# Replacements in a nanobody against a Streptomyces PH domain-containing protein

The target was a PH domain-containing protein from Streptomyces: MAVDRRNSVVVDINGVAFEDHGVSVDFSWEEIRSVHYKASGNGKALMVAVIHLDGGFFECAVEAKPRERLHQWFAHLAQVLGHYRPMG

The starting nanobody, numbered sequentially rather than by an antibody scheme, was: EVQLVESGGGVVQPGGSLRLSCAASGFTLGDYKMSWVRQAPGKGPEWVSSIVESWGFIYYADSVKGRFTISRDNSKNTLYLQMNSLRPEDTALYYCAREDLRGLFNRIKSSQGTLVTVSS

This is the structural model for those sequences.
């Protein structure tokens, strides 16, 4: 789980959930084509993208404060996606 | 203000090719997710292909992968769909769409569409 004041990204057994300025979207693993993550251009935020099976594209950015938190989030995402994401 | 105008549809035999164009005005194509969508007679809309420049993503529906190519020309603010090896099941009204964040601000702007008919 990555969170800042306005946004969050949760990856769990149910799928991926984004919160962006108080509005939430949830994706079950069955409807996900792919999940991607990277650092933002300025290196201060985690960016996560979901591509839906129907071609939909969704992204959420979460600022890391302190910046060291970003390393923790990358490590946790790698583990969690390996655990819950079925290898196809 | 925001407009999407496509062209290039027509009648073609199976195995043929067509190139669709979608000219945009009122916004910069590269700043948005752009998609091609088609609708066959009596069916609902079917997503065909999308381009998301901010992530470097280009992706296709399984039914068209390997046959269709989405591209853009930023100097002309125009989106393209190159359709090769066309099949009768590709017959549909094709339109381009600009998509904002889905679920939060579902502001999809679509063109009117251009008809593609694939028949022998």
């Amino acid at each position: 789980m990555a969170v800042d004041r306005r946004n969050s990204v949760v990856v769990d057994i149910n799928g991926v959930a984004f919160e962006d300025h108080g509005v939430s979207v949830d994706f079950s693993w069955e409807e996900i084509r792919s999940v991607h993550y990277k650092a933002s251009g300025n290196g201060k935020a985690l960016m996560v993208a979901v591509i839906h099976l129907d071609g939909g594209f969704f992204e959420c950015a979460v600022e890391a404060k302190p910046r060291e938190r970003l390393h923790q989030w990358f490590a946790h995402l790698a583990q969690v996606l390996g655990h819950y994401r079925p290898m196809g | 203000e925001v407009q999407l105008v496509e062209s290039g549809g027509g009648v073609v035999q199976p195995g043929g090719s067509l190139r669709l164009s979608c000219a945009a005005s009122g916004f910069t194509l590269g700043d948005y997710k752009m998609s091609w969508v088609r609708q066959a007679p009596g069916k609902g809309p079917e997503w065909v292909s999308s381009i998301v420049e901010s992530w470097g993503f280009i992706y296709y529906a399984d039914s068209v992968k390997g046959r269709f190519t989405i591209s853009r020309d930023n100097s002309k603010n125009t989106l393209y769909l190159q359709m090769n090896s066309l099949r009768p099941e590709d017959t549909a009204l094709y339109y381009c769409a600009r998509e904002d964040l889905r679920g939060l601000f579902n502001r999809i702007k679509s063109s009117q569409g251009t008809l593609v008919t694939v028949s022998s």

All structures and binding effects described here were computed, and none was measured.

## Phenylalanine 57 to isoleucine and leucine 104 to histidine

The binder's Phe57 lay against target His36, Ile51 and Phe57, and its Leu104 against target Asp20 and Val23. With both replaced, predicted binding improved over the start, and this mutant became the running best, the parent of subsequent mutants until surpassed. Ile57 kept target His36 and Ile51, while His104 found no stable partner. The contacts did not explain the gain.

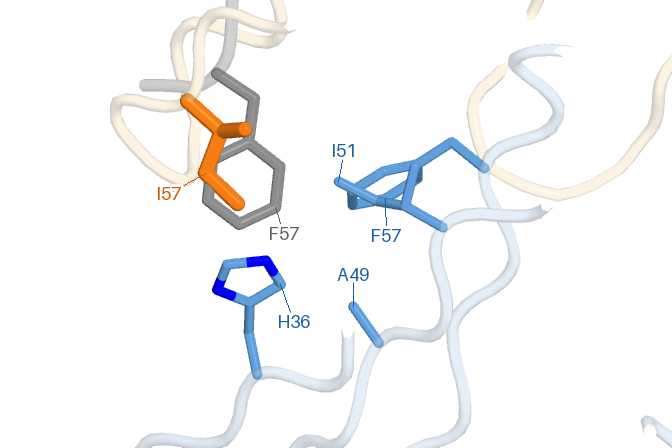
Phenylalanine 57 (gray, old) to isoleucine (orange, new), with target His36, Ile51 and Phe57 (blue). In every panel, a dashed line is a polar contact in that particular model; the text counts only contacts that most of the models share.

## Isoleucine 57 to valine

The binder's Ile57 rested on target His36 and Ile51. With valine present, the binder's hold was predicted to loosen greatly. Val57 met target Phe57 instead, the pose shifted, and binder Lys33 lost its contacts. Valine was probably too short to reach the original partners.

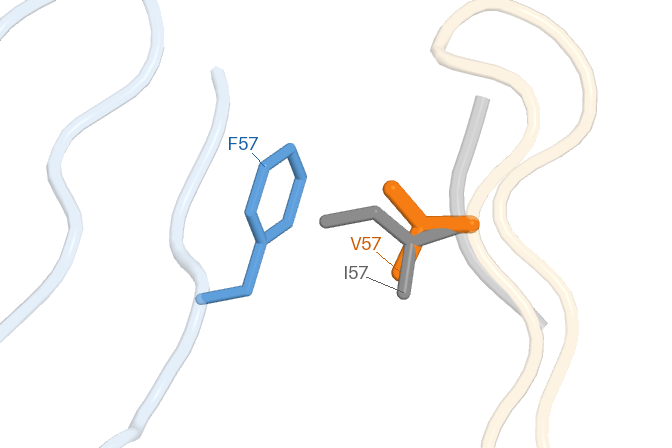
Isoleucine 57 to valine beside target Phe57, with the old binder laid onto the new pose.

## Leucine 101 to threonine and phenylalanine 105 to arginine

In the binder's third hypervariable loop, Leu101 touched target Phe57, while Phe105 had no lasting contact. The binder bearing both replacements was predicted to perform like the running best and was not retained. Thr101 kept target Phe57 and added packing and hydrogen bonds with target Glu59; Arg105 remained unengaged. The new bonds may only have offset the lost hydrophobic bulk.

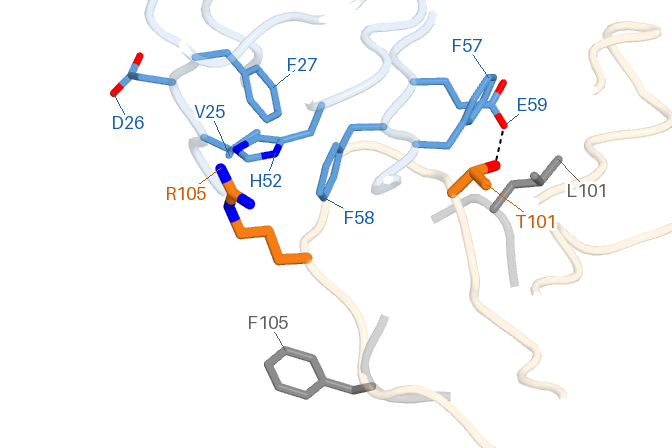
Leucine 101 to threonine and phenylalanine 105 to arginine, with target Phe57, Phe58 and Glu59.

## Lysine 33 to glycine and phenylalanine 105 to arginine

The binder's Lys33 hydrogen-bonded to the backbone of target Gly55 and leaned on target Phe57; its Phe105 had no steady partner. Relative to the running best, modelled binding improved, and both replacements were carried forward.

Neither new residue engaged the target steadily, but binder Tyr59 gained contact with target Phe57, and binder Leu101 formed a backbone-to-backbone hydrogen bond with target Glu59. Removing the long lysine may have let these residues settle closer, although neither replacement was tested alone.

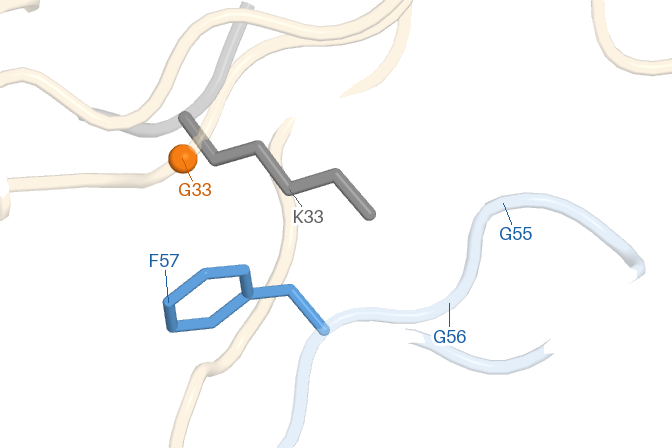
Lysine 33 to glycine, with target Gly55, Gly56 and Phe57.

## Aspartate 100 to serine and arginine 102 to tyrosine

The binder's Asp100 grazed target Phe57, while its Arg102 formed a salt bridge with target Asp20 and a hydrogen bond with target His21. With these replacements present, the hold was expected to loosen. Ser100 remained peripheral, and Tyr102 lay against target Asp20 with a hydrogen bond in place of the salt bridge. Binder Tyr59 and Leu101 both left target Phe57, which may have mattered more than the lost charge pairing.

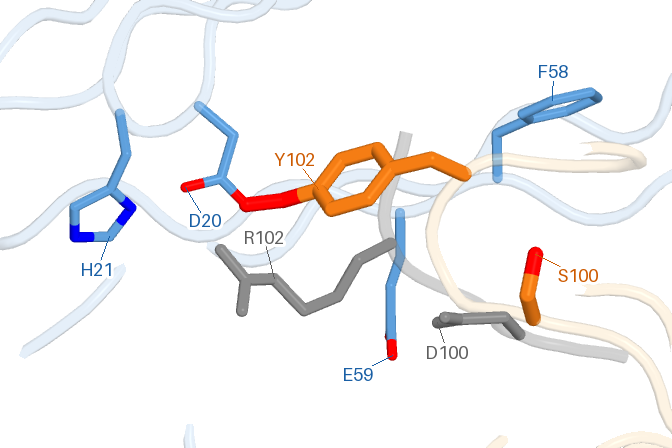
Arginine 102 to tyrosine and aspartate 100 to serine, with target Asp20 and His21.

## Tyrosine 59 to isoleucine and arginine 102 to lysine

The binder's Tyr59 covered target Ile51, Gly55 and Phe57 and hydrogen-bonded to the Gly55 backbone; its Arg102 engaged target Asp20 and His21. The binder bearing this pair fell far below the running best in prediction. Ile59 retained only target Ile51, and Lys102 paired with target Glu59 instead. Loss of the tyrosine's ring and hydroxyl was a plausible cause, though lysine's share was unknown.

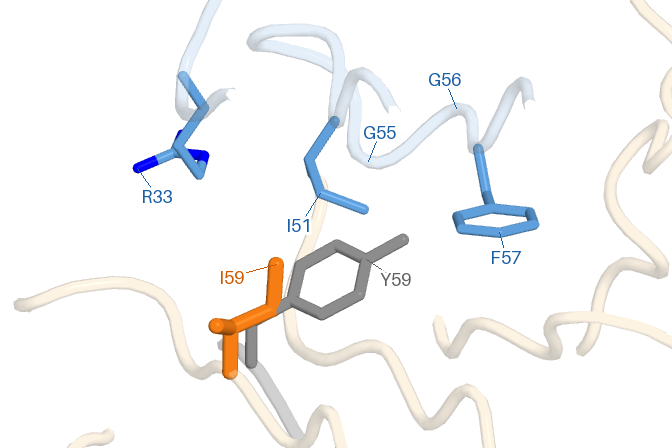
Tyrosine 59 to isoleucine, with target Ile51, Gly55 and Phe57.

## Valine 52 to tyrosine and tryptophan 55 to tyrosine

The binder's Val52 touched target Phe57. Its Trp55 spanned the target's strands at His36, Tyr37, Lys38, Met47, Val48, Ala49 and Phe57, and hydrogen-bonded to target Glu59. For this mutant, computed binding deteriorated sharply.

Tyr55 kept the hydrogen bond but no longer reached target Met47 or Val48. Tyr52 bonded to the backbone of target Gly55, while binder Tyr59 lost that bond and turned toward target Arg33 and Ser34. Either the smaller ring at 55 or crowding by Tyr52 could have been responsible.

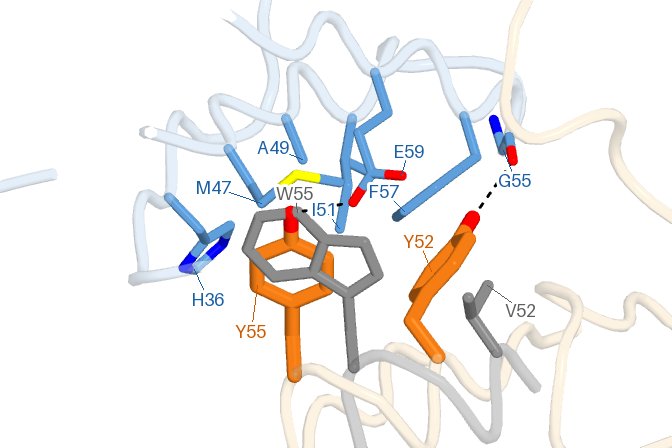
Tryptophan 55 to tyrosine and valine 52 to tyrosine, with target Met47, Gly55, Phe57 and Glu59.

## Tryptophan 55 to leucine and leucine 101 to histidine

The binder's Trp55 occupied the patch around target His36 and Met47, and its Leu101 adjoined target Phe57 and Glu59. Once both were replaced, the predicted hold loosened greatly. The binder could not be placed reliably, so new contacts were unknown. Leucine presumably could not match tryptophan's broad, flat indole ring, although histidine may also have contributed.

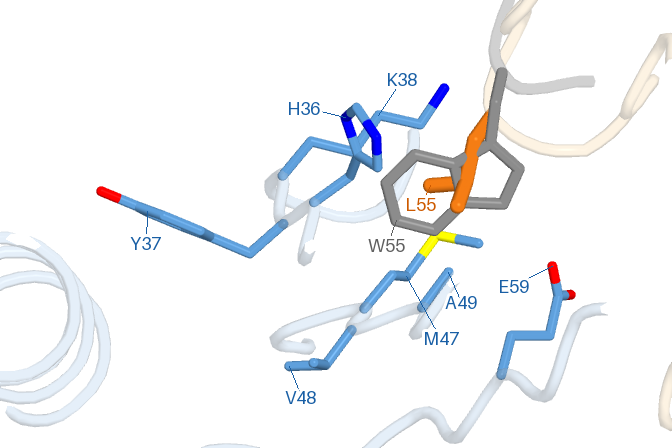
Tryptophan 55 to leucine, with target His36, Lys38 and Met47.

## Tyrosine 59 to leucine

The binder's Tyr59 bridged target Ile51, Gly55 and Phe57. The binder bearing leucine there was predicted to underperform the running best by a wide margin. Leu59 touched only target Ile51, and a new hydrogen bond from binder Arg107 to the backbone of target Asp54 did not compensate. This single replacement suggested that hydrophobicity was insufficient without tyrosine's reach and hydroxyl.

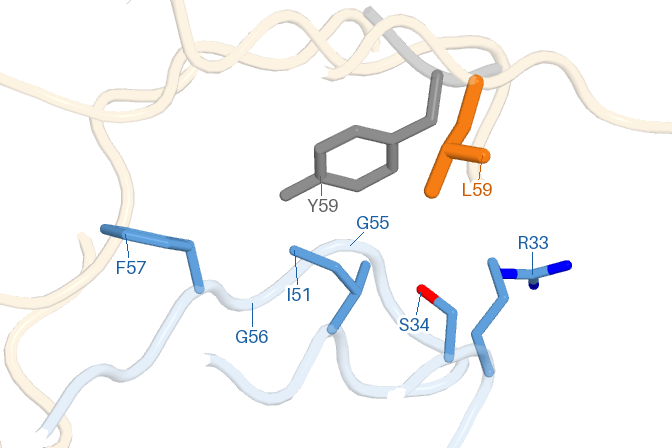
Tyrosine 59 to leucine, with target Ile51, Gly55 and Phe57.

## Tryptophan 55 to glutamate and glycine 103 to tyrosine

The binder's Trp55 lay across the strands bearing target His36 and Met47, while its Gly103 only brushed target Val25, Phe58 and Glu59. Relative to the running best, predicted binding deteriorated severely. No dependable pose emerged. Glutamate would bring negative charge onto a partly nonpolar patch near target Glu59, a likely penalty, but its effect could not be separated from that of Tyr103.

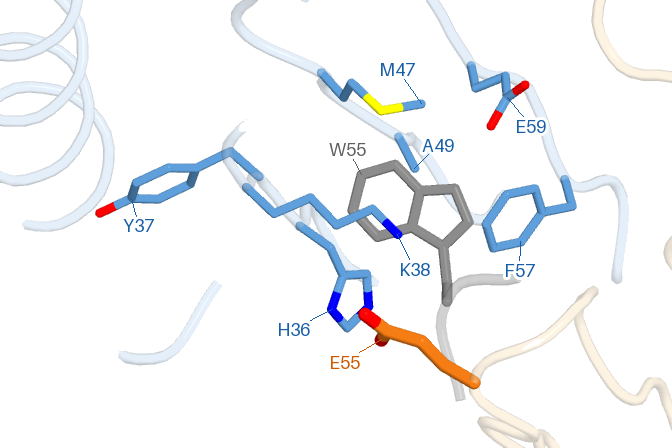
Tryptophan 55 to glutamate, laid onto the earlier design's pose, with target Lys38, Met47 and Glu59.

## Tyrosine 59 to arginine

The binder's Tyr59 rested on target Ile51 and Phe57 and bonded to the backbone of target Gly55. With arginine in its place, the hold was expected to loosen drastically. The binder's position became uncertain. Although arginine can donate hydrogen bonds, its flexible, charged side chain probably suited this nonpolar surface poorly.

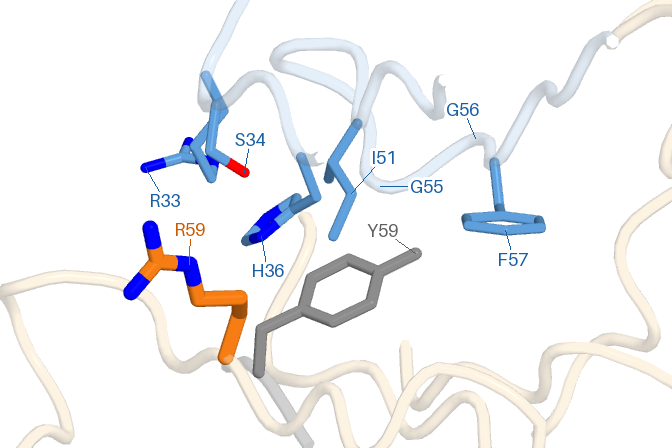
Tyrosine 59 to arginine, with target Arg33, Ile51, Gly55 and Phe57.

## Arginine 102 to asparagine and glycine 103 to threonine

The binder's Arg102 engaged target Asp20 and His21, and its Gly103 skimmed target Val25, Phe58 and Glu59. The binder bearing both replacements matched the running best in prediction and was set aside. Asn102 made only marginal contact, whereas Thr103 settled against target Phe18, Asp20 and Val25. Either the salt bridge mattered little or the new packing offset its loss.

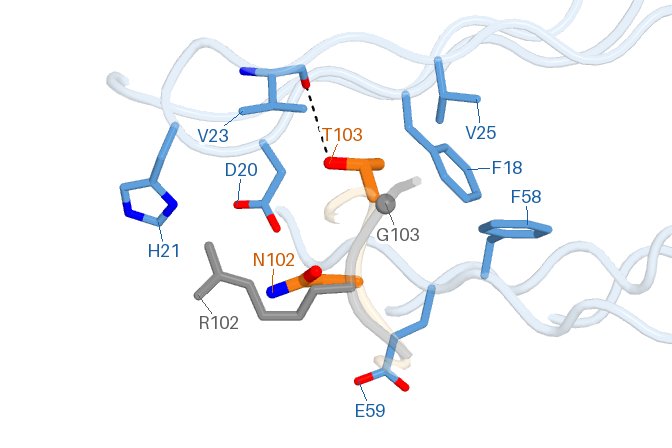
Glycine 103 to threonine and arginine 102 to asparagine, with target Phe18, Asp20 and Val25.

## Leucine 101 to isoleucine and glycine 103 to phenylalanine

The binder's Leu101 contacted target Phe57 and Glu59, while its Gly103 scarcely reached the target. For this pair, modelled binding persisted essentially unchanged, and neither replacement was kept. Ile101 preserved leucine's contacts, including the backbone hydrogen bond, and Phe103 spread over target Phe18, Asp20, Val23, Val25 and Phe58. The contacts did not explain why this added packing brought no gain.

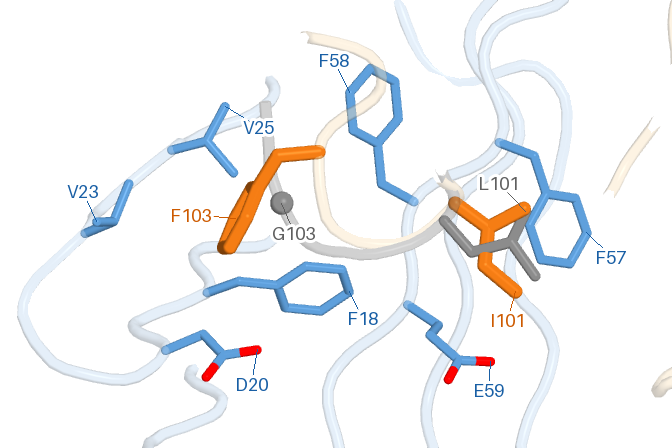
Glycine 103 to phenylalanine and leucine 101 to isoleucine, with target Phe18, Val25, Phe57 and Glu59.

## Tryptophan 55 to valine and tyrosine 59 to asparagine

The binder's Trp55 and Tyr59 both touched target Phe57 and hydrogen-bonded to target Glu59 and Gly55, respectively. With both replaced, the computed hold loosened greatly. No reliable arrangement of the complex was found. Two small side chains probably could not cover the surface that the rings had occupied.

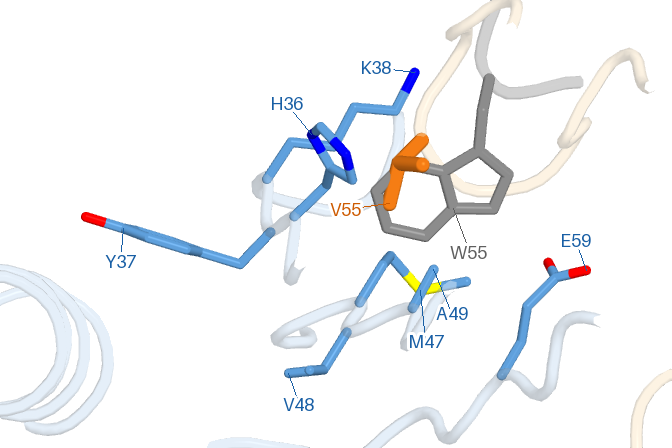
Tryptophan 55 to valine, with target His36, Met47 and Ala49.

## Tryptophan 55 to phenylalanine and aspartate 100 to tyrosine

The binder's Trp55 combined broad packing with a hydrogen bond to target Glu59, while its Asp100 lightly touched target Phe57. The binder bearing these replacements was predicted to perform far below the running best. Phe55 kept most of the packing but lost target Phe57 and the hydrogen bond, and Tyr100 stayed peripheral. Binder Tyr59 and Leu101 also left target Phe57. An aromatic ring alone appeared insufficient at 55, although Tyr100 may have shared the blame.

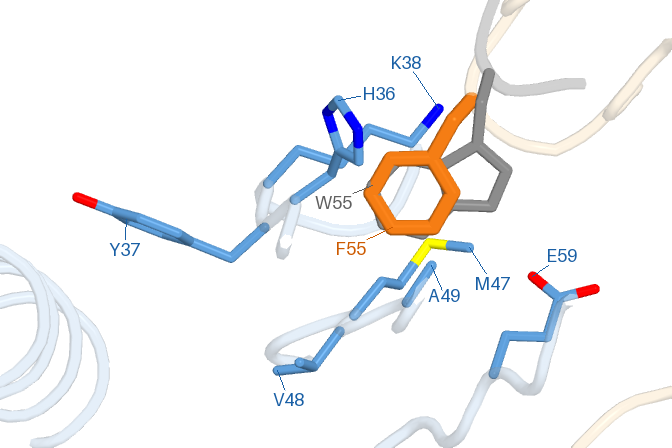
Tryptophan 55 to phenylalanine, with target His36, Met47 and Glu59.

## Glycine 103 to serine

The binder's Gly103 made only glancing contact with target Val25, Phe58 and Glu59. With serine there, predicted binding remained about level with the running best, which was retained. Ser103 had no consistent partner, probably being too small and polar to use the nearby hydrophobic surface.

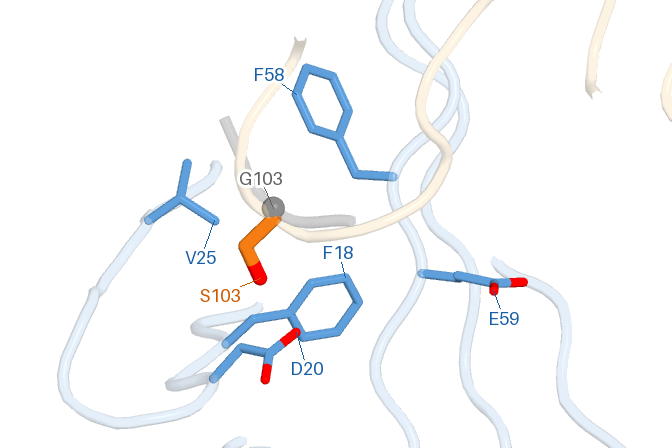
Glycine 103 to serine, with target Phe18, Val25 and Phe58.

## Glycine 103 to phenylalanine

Lacking a side chain, the binder's Gly103 merely bordered target Val25, Phe58 and Glu59. Provided phenylalanine was present, the hold was predicted to tighten, and this mutant became the running best. Phe103 lay against target Phe18, Asp20, Val23 and Val25, probably burying a largely nonpolar patch. The earlier mutant with Phe103 differed only by Ile101, suggesting that isoleucine had cancelled the benefit.

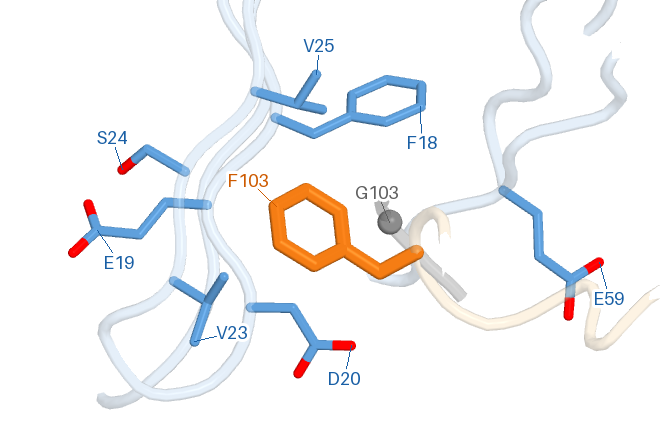
Glycine 103 to phenylalanine, with target Phe18, Asp20, Val23 and Val25.

## The final design and what the predictions favored

The best design overall was: EVQLVESGGGVVQPGGSLRLSCAASGFTLGDYGMSWVRQAPGKGPEWVSSIVESWGIIYYADSVKGRFTISRDNSKNTLYLQMNSLRPEDTALYYCAREDLRFHRNRIKSSQGTLVTVSS

It carried lysine 33 to glycine, phenylalanine 57 to isoleucine, glycine 103 to phenylalanine, leucine 104 to histidine and phenylalanine 105 to arginine. Its predicted binding was far better than that of the start, and its interface was modelled with moderate confidence. Here binder Ile57 touched target His36 and Phe57, binder His104 reached target Val25 and Phe58, and binder Asp62 formed a salt bridge with target Arg33.

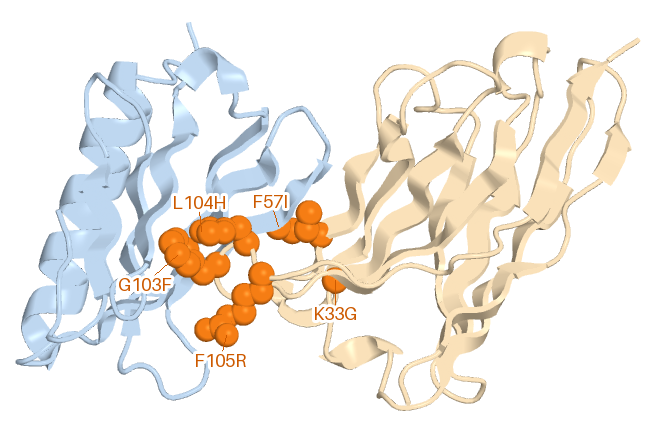
The final complex, with the target pale blue, the binder pale orange and side chains differing from the start as orange spheres.

The predictions favored a binder that laid large aromatic side chains across the target's strands. Binder Trp55 and Tyr59 appeared to carry the interface, each combining broad packing with a hydrogen bond, and Phe103 extended it onto the patch around target Phe18 and Val25. In the binder's supporting positions, isoleucine was preferred to valine at 57, and leucine to isoleucine at 101 when Phe103 was present. Gly33, His104 and Arg105 were favored only as members of pairs, while Arg102 could give way to asparagine when Thr103 accompanied it.

The predictions argued most strongly against shortening binder Ile57, placing aliphatic or charged residues at binder position 59, or giving up Trp55. Every mutant lacking that tryptophan fared far worse, even with another aromatic ring in its place, although each also carried a second replacement.